Editing a nanobody against a Mitsuokella LexA family protein

The target, a LexA family protein from Mitsuokella: MISGKFFALRVCGHSMEPRIQEGDVVIVRRQNYVENGEIAIVLIDGEEATAKEVKESADGITLIGHNTAVYTPHFYSAQEVKNLPVQIIGRVVQSIRKF

The starting nanobody, numbered sequentially rather than by an antibody scheme: QVQLQESGGGLVQAGGSLRLSCAASGTIFDLSVLGWYRQAPGKERELVASIIGIGGPYYADSVKGRFTISRDNAKNTVYLQMNSLKPEDTAVYYCAVGELVVSDGRKLYKYWGQGTQVTVSS

Here is the predicted structure of the unmutated complex.
Amino acid sequence: MISGKFFALRVCGHSMEPRIQEGDVVIVRRQNYVENGEIAIVLIDGEEATAKEVKESADGITLIGHNTAVYTPHFYSAQEVKNLPVQIIGRVVQSIRKF
Amino acid sequence: QVQLQESGGGLVQAGGSLRLSCAASGTIFDLSVLGWYRQAPGKERELVASIIGIGGPYYADSVKGRFTISRDNAKNTVYLQMNSLKPEDTAVYYCAVGELVVSDGRKLYKYWGQGTQVTVSS
């Protein structure tokens, strides 16, 4: 499952609801970048993995959740991206929900 | 339940090498997040190197080019090869293991070792 271009992750959290819900499995394309507006898997400080919409600029990156009741957009400066670090580890291409 | 035991620390002269090992007593997950952290006296613990089980390793800038993280799945062991050691590398080194999931603020590392002392003399 972890070799090749794609991997699957379980979702534990509510910040991307209603589009991605707790218990979903997301299919992730292994890559270290996304286009603005795409959903990435982002590893923060080596300790947290989160799925967020990403907006990049020369000044840093902004992580945007789709459930504003539980997540306010968070800006990371270019220095923070380097030093925490903040790492994009893949692009979410599909979500799967079992009934 | 995973228990982690670090070994390989000790006293070494500047410019020397050490290899740290972290043996796991249980199964390490296929999508594991594996890390080496260090803490010097009076400082906060910092990430030194990590493997996200799906990609290449990460290294802190202060150790890049000198340290190499690796894993041996058959032995349930994580390693940190430390070359060209400097007095600034003196710290207690901890290994940590977790499962890579989307977790929204929860820490991924579930299991931590007790630490092994590395002391680099000039």

All structures and binding effects described here were predicted by computation, and none was measured.

Trial 1. Looking at Y109G, the predicted binding verdict was unfavorable. In the starting design, Y109 of CDR3 only grazed the target's G46 and E47, and the glycine variant could not be placed reliably on the target. So light a contact hardly explains the loss. The ring may have supported CDR3, or glycine may have made the loop too flexible. The starting design remained the current lead.

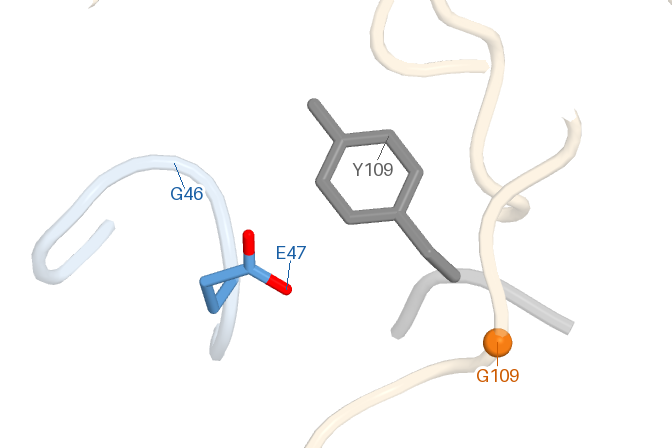
Y109G near the target's G46 and E47, with the old side chain gray, the new one orange and target residues blue. These views use one predicted model apiece and draw its polar contacts as dashes; some don't hold up in repeat predictions, and the text doesn't count them.

Trial 2. What I54Q with S103W produced was much weaker predicted binding, with no dependable model of the complex. I54 in CDR2 had rested against the target's I2 and F7, its backbone hydrogen-bonded to target R30. S103 in CDR3 had paired backbone to backbone with target A49. Glutamine may suit the hydrophobic patch poorly, or tryptophan may be too big for such a close backbone approach. Their effects could not be separated, and both were dropped.

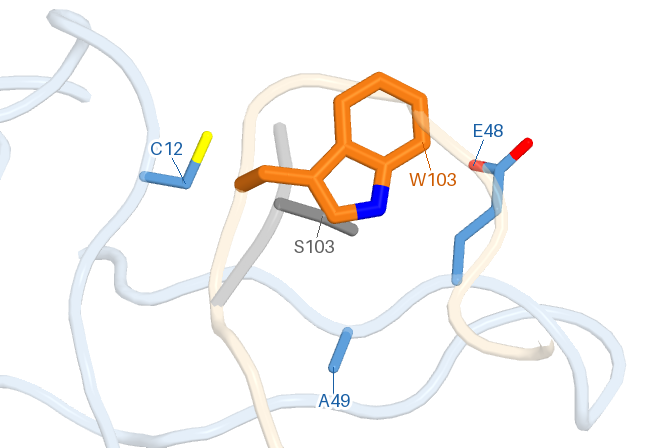
S103W beside the target's C12, E48 and A49.

Trial 3. Set against the current lead, Y58S was predicted to roughly match it. The CDR2 tyrosine had leaned on the target's P85 and Q87, which serine only brushed. Elsewhere, the binder's Y37 gained a hydrogen bond to target E47, and its L47 and I52 met target G46. These gains may have offset the loss of the ring. The edit was not kept.

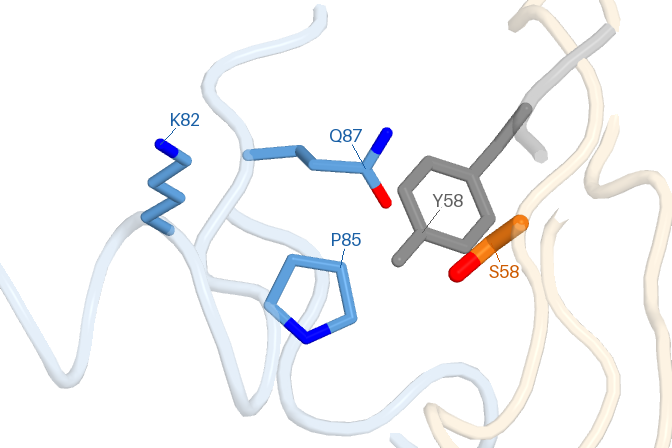
Y58S with the target's K82, P85 and Q87.

Trial 4. The D30F, V33D variant's predicted grip on the target was far looser than before, and its position was uncertain. Both residues sit in CDR1, where D30 had only skimmed the target's I2 and V33 had no consistent target contact. Lost contacts therefore explain little. An exposed phenylalanine or a charge in place of valine might have disturbed the binder itself. Neither edit was kept.

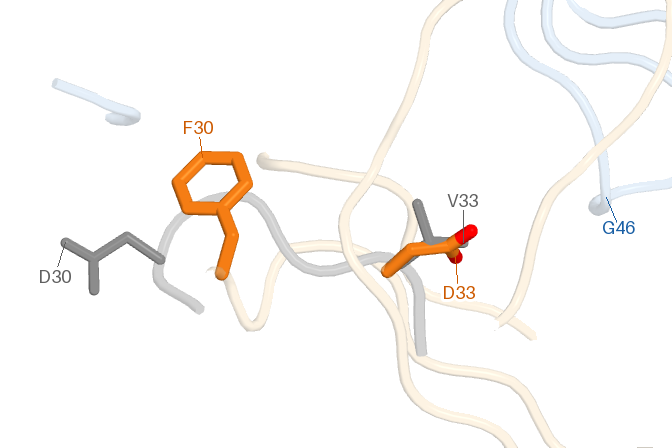
D30F and V33D laid onto the earlier design's pose, with the target's G46.

Trial 5. For E99H with L100Y, the predicted verdict was unfavorable, and no trustworthy binding arrangement emerged. In CDR3, E99 had made no lasting target contact at this stage, while L100 lay against L9 on a target strand. Leucine against leucine is a natural hydrophobic match that a larger tyrosine might have spoiled, though losing the acid could also have mattered. The pair was discarded.

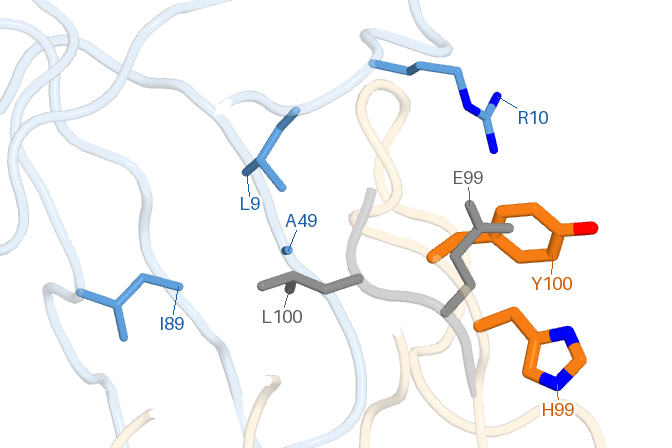
L100Y and E99H laid onto the earlier design's pose, with the target's L9, R10, A49 and I89.

Trial 6. G105F produced much weaker predicted binding. The backbone of this CDR3 glycine had hydrogen-bonded to the target's E48, whereas the variant had no reliable docked position. Glycine fits tight spaces and adopts backbone angles that other residues find costly, so phenylalanine probably crowded the site or distorted the turn. Glycine stayed.

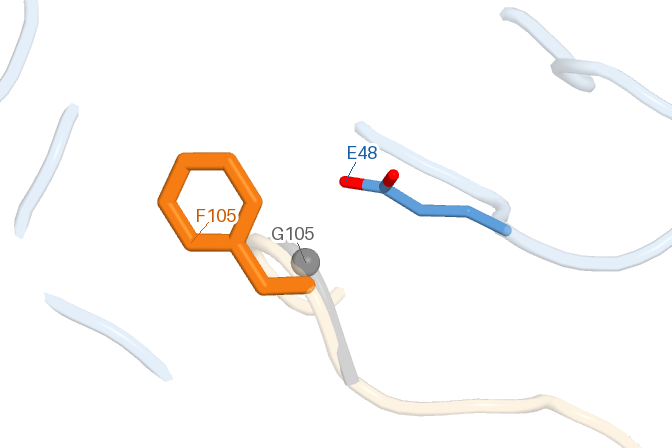
G105F next to the target's E48.

Trial 7. Compared with the current lead, D104N with L108I was predicted to underperform, and the complex could not be modelled with confidence. The binder's D104 had nestled against the target's G13 to S15 loop, hydrogen-bonding to the H14 and S15 backbone and the S15 side chain, and had formed a salt bridge with target K52. The binder's L108 had lain along target E47, E48 and A49, pairing backbones with E47. Asparagine removes the charge and isoleucine moves the branch nearer the backbone, so either could have hurt. Both were rejected.

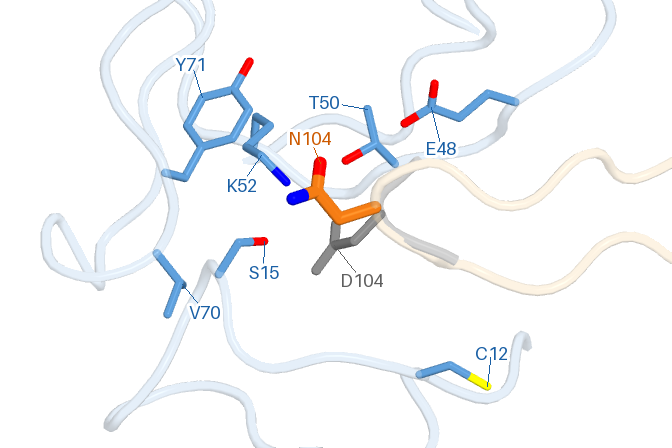
D104N among the target's C12, S15, E48, T50, K52, V70 and Y71.

Trial 8. The G56N, P57Q variant's modelled grip was tighter than before. Neither original CDR2 residue had touched the target consistently. Now N56 settled against the target's I89 and Q57 lightly met its Q87, while the binder's K107 added close contact with target E47. The new side chains may have reached unused surface, or replacing glycine and proline may have reshaped the loop. Neither edit could be credited alone, and both entered the current lead.

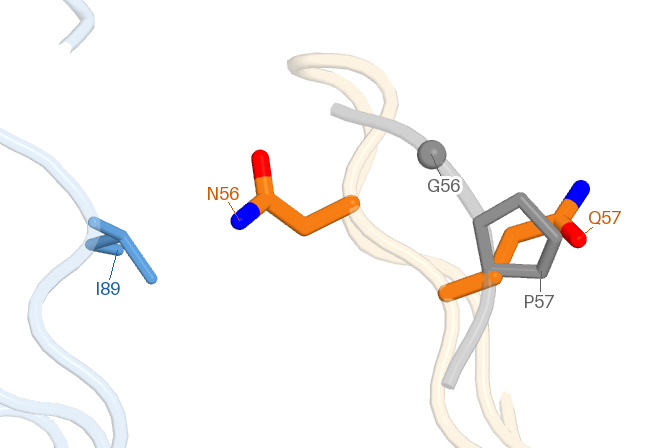
G56N and P57Q with the target's I89.

Trial 9. With Y58R and L108K, the predicted verdict was unfavorable. The binder's position 58 traded its contact with target P85 for a salt bridge to target D45 and a hydrogen bond to that residue's backbone. But K108 lost all of leucine's hold on the target's E47 to A49 strand. The binder's K107 also let go of target E47, and its D104 of the target's H14 backbone. The CDR3 losses seemingly outweighed the new ion pair and some gains at the binder's N56 and L100. Neither edit was kept.

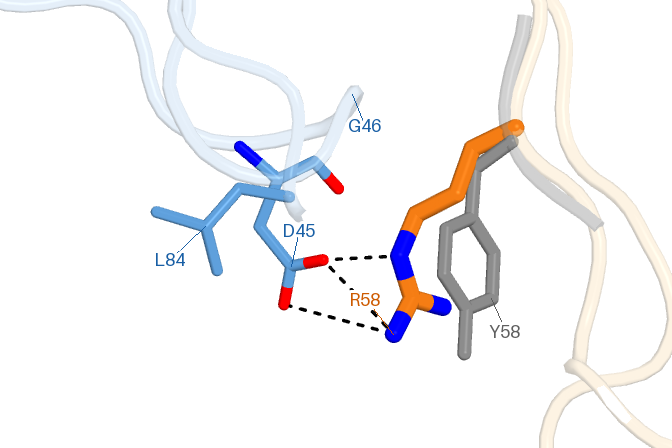
Y58R, with the old binder laid onto the new pose, near the target's D45, G46 and L84.

Trial 10. What G55Y with D104E produced was weaker predicted binding. Y55 in CDR2 pressed against the target's R30, which glycine had only grazed, but the binder's I54 lost its backbone hydrogen bond there. E104 still bonded to target S15, yet lacked the links to target K52 and the H14 backbone, and the binder's V101 left target C12. Glutamate keeps the charge but may be too long for this site, although the tyrosine could share the blame. Both edits were dropped.

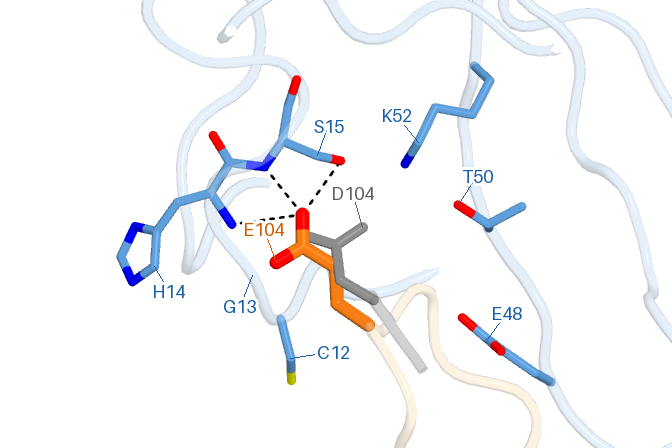
D104E with the target's C12, G13, H14, S15, E48, T50 and K52.

Trial 11. Against the current lead, I54G with V101T was predicted to come out about even. G54 gave up isoleucine's contacts with the target's I2, F7 and R30, and T101 only skimmed target R10 and A49, where valine had sat against target R10 and C12. However, the binder's G53 took over the backbone hydrogen bond to target R30, and its L100 reached target I89. These adjustments may have compensated, suggesting that isoleucine was dispensable at 54. The current lead was unchanged.

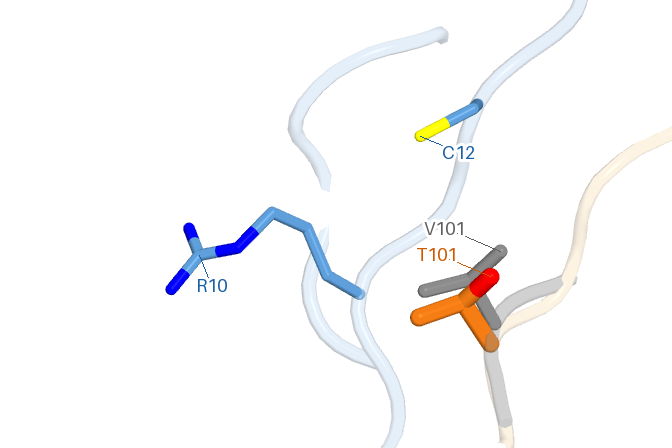
V101T beside the target's R10 and C12.

Trial 12. The K107R variant's predicted grip was looser than before. Arginine preserved both the close contact and the salt bridge that this CDR3 lysine had made with the target's E47. The binder's Y109 gained contact with that same glutamate, while its V101 lost target C12. These contacts do not clearly explain the decline, though the bulkier arginine may have nudged the loop. Lysine was retained.

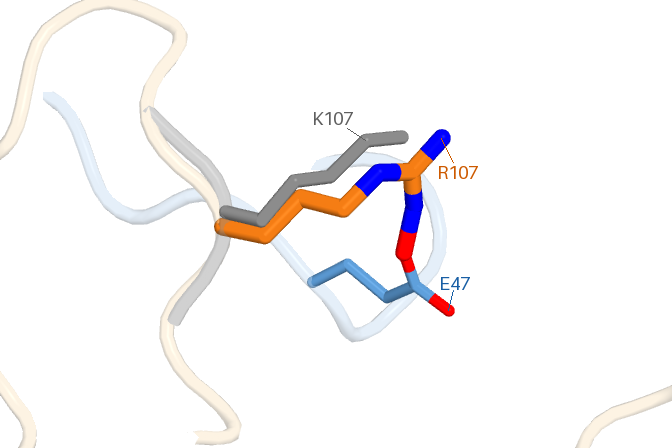
K107R with the target's E47.

Trial 13. Looking at V101E with D104H, the computed verdict was strongly unfavorable, with no credible placement on the target. The binder's V101 had rested on target R10 and C12, and its D104 had tied the target's H14 and S15 to K52. Histidine is bulkier than aspartate and lacks its negative charge, so it probably could not maintain that network. Any attraction between the new glutamate and target R10 did not rescue the pair, which was discarded.

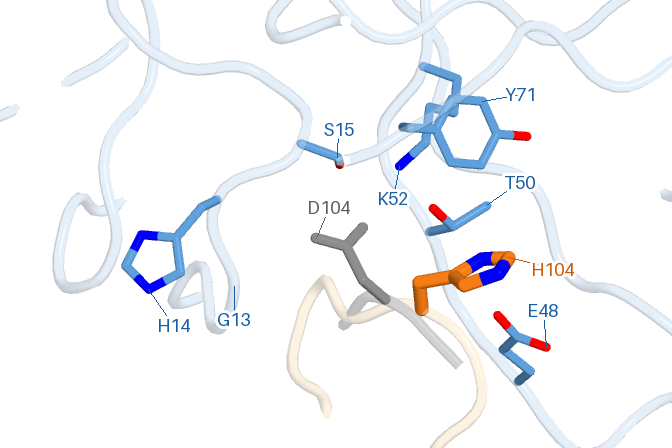
D104H among the target's G13, H14, S15, E48, T50, K52 and Y71.

Trial 14. E99Q gave weaker predicted binding. In the current lead, the binder's E99 formed a salt bridge with the target's R10, whereas glutamine made no persistent target contact. A hydrogen bond to target R30 also passed from the binder's I54 backbone to its N56. Glutamine is nearly the same size as glutamate, so the missing charge was the likely cause, consistent with the earlier variant carrying E99H. Glutamate stayed.

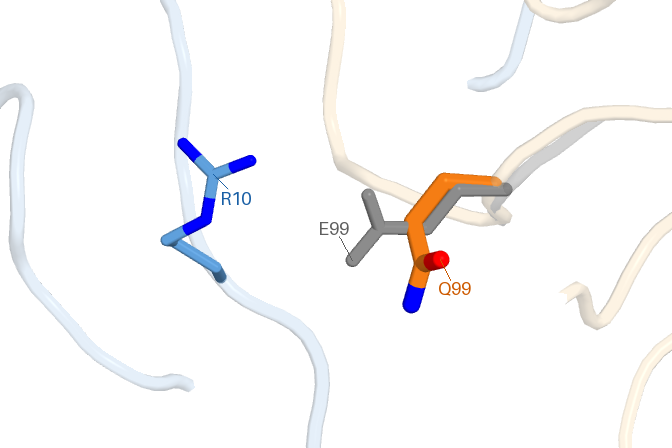
E99Q near the target's R10.

Trial 15. On its own, L108I was predicted to fall short of the current lead. Isoleucine kept the backbone pairing with the target's E47 and still lay against target E47 and E48, but no longer reached target A49. The binder's N56 gained a hydrogen bond to target R30. Since the two side chains are isomers, shape seemed to matter here beyond hydrophobicity. The edit was rejected.

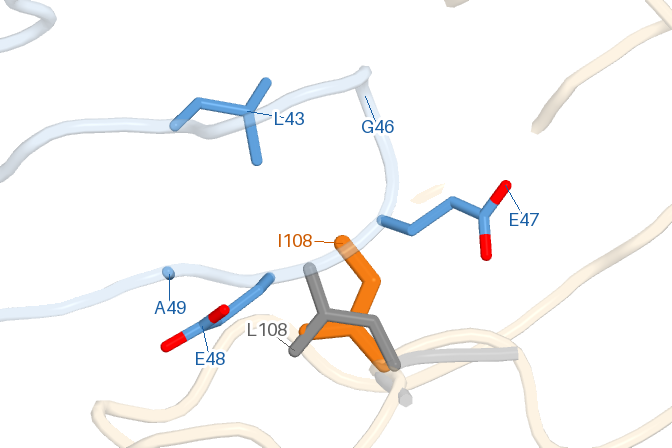
L108I with the target's L43, G46, E47, E48 and A49.

Trial 16. The I54F variant's predicted grip was tighter than before. Phenylalanine lay against the target's F7 and R30, giving up isoleucine's contact with target I2 and, in this model, the backbone hydrogen bond to R30. The binder's I52 also met target G46. An aromatic ring can pack well with both another ring and an arginine, plausibly adding something that neither isoleucine nor glycine offered. I54F joined the current lead.

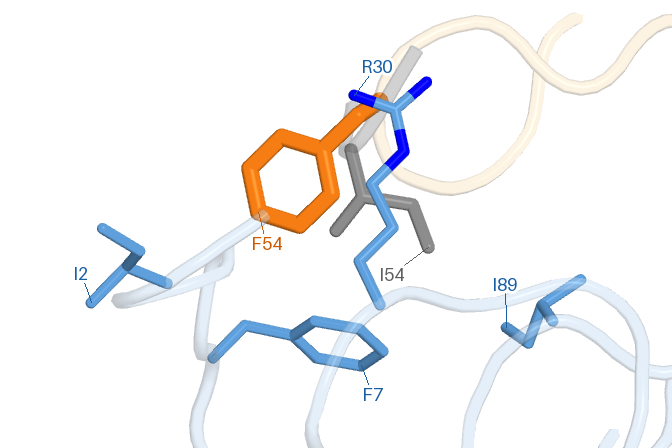
I54F among the target's I2, F7, R30 and I89.

Trial 17. For Y58S with S103T, the predicted verdict was favorable. S58 kept contact with the target's P85 but gave up its G46 and L84, while the binder's Q57 gained a backbone hydrogen bond to target Q87. T103 preserved serine's bonds to target A49 and added a backbone hydrogen bond to target T50, a residue to which the binder's D104 lost its own bond. Threonine favors extended backbones and may have steadied the pairing. Y58S alone had been neutral, but in an earlier design, so the credit remained shared. Both edits entered the current lead.

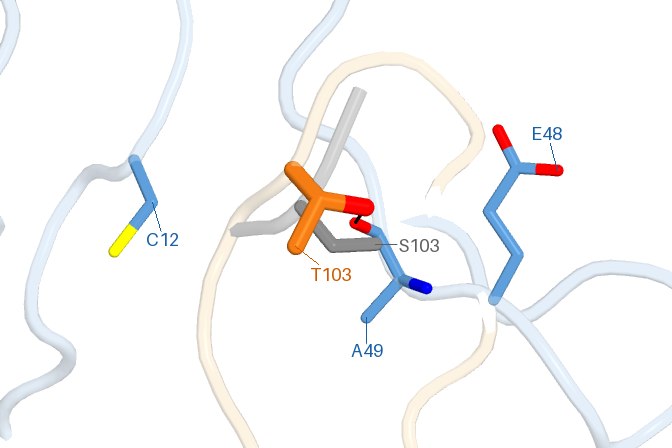
S103T beside the target's C12, E48 and A49.

Trial 18. What S58L with L108K produced was much weaker predicted binding. L58 touched the target's G46 as well as P85, but K108 again lost hold of target E47 and E48. The binder's R106 and K107 formed new bonds to target E47, while its T103 lost a hydrogen bond to target A49, its Q57 left target Q87, and its L47 left target G46. The repeated loss at 108 suggests that lysine disrupted the strand pairing, although L108K was never tested alone. Neither edit was kept.

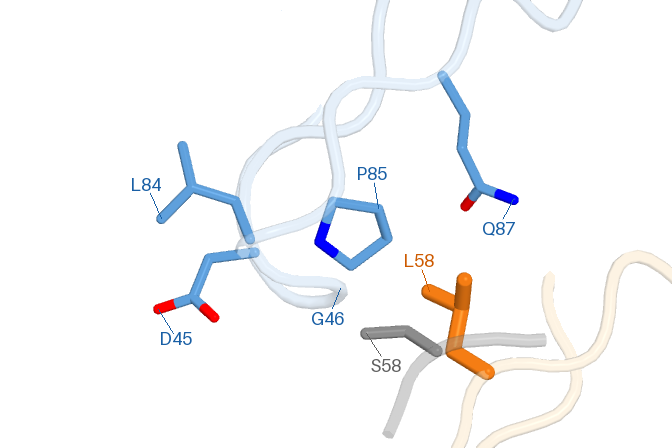
S58L with the target's D45, G46, L84, P85 and Q87.

The best design overall came from trial 17 and carried I54F, G56N, P57Q, Y58S and S103T. It had a confidently modelled interface and was predicted to bind far better than the start.

Its sequence: QVQLQESGGGLVQAGGSLRLSCAASGTIFDLSVLGWYRQAPGKERELVASIIGFGNQSYADSVKGRFTISRDNAKNTVYLQMNSLKPEDTAVYYCAVGELVVTDGRKLYKYWGQGTQVTVSS

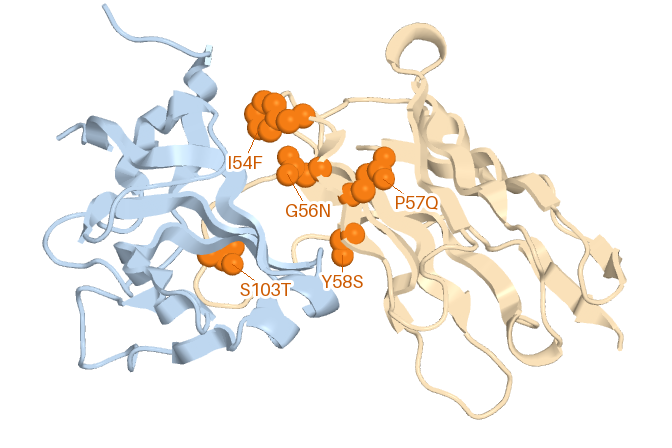
The whole final complex, with the target pale blue, the binder pale orange and the side chains that differ from the start as orange spheres.

For this target, the predictions favor a CDR3 that pairs closely with the target's backbone. On the binder, V102, which was never varied, bonded to target R10 and C12 and lay against target L9, V11, T50 and A51, flanked by hydrophobic L100 and V101. A small hydroxyl-bearing residue suited 103 opposite target A49, as did glycine at 105 and leucine at 108 along target E47 and E48. The favored charges were binder E99 for target R10, binder D104 for target S15 and K52, and binder K107 for target E47. The binder's Y109 was also worth keeping, and in the final model it joined framework Y37 and L47 around target G46 and E47.

CDR2 offered more freedom. The predictions favor phenylalanine at 54 against target F7 and R30, and the N56 and Q57 pair near target Q87 and I89, with serine sufficient at 58 beside target P85. They argue against bulk at 105, a neutral residue at 99, glycine at 109, and even the conservative K107R and L108I. Replacing D104, putting lysine at 108 or tryptophan at 103, and introducing D30F with V33D also look risky, though these were only tried in pairs of edits.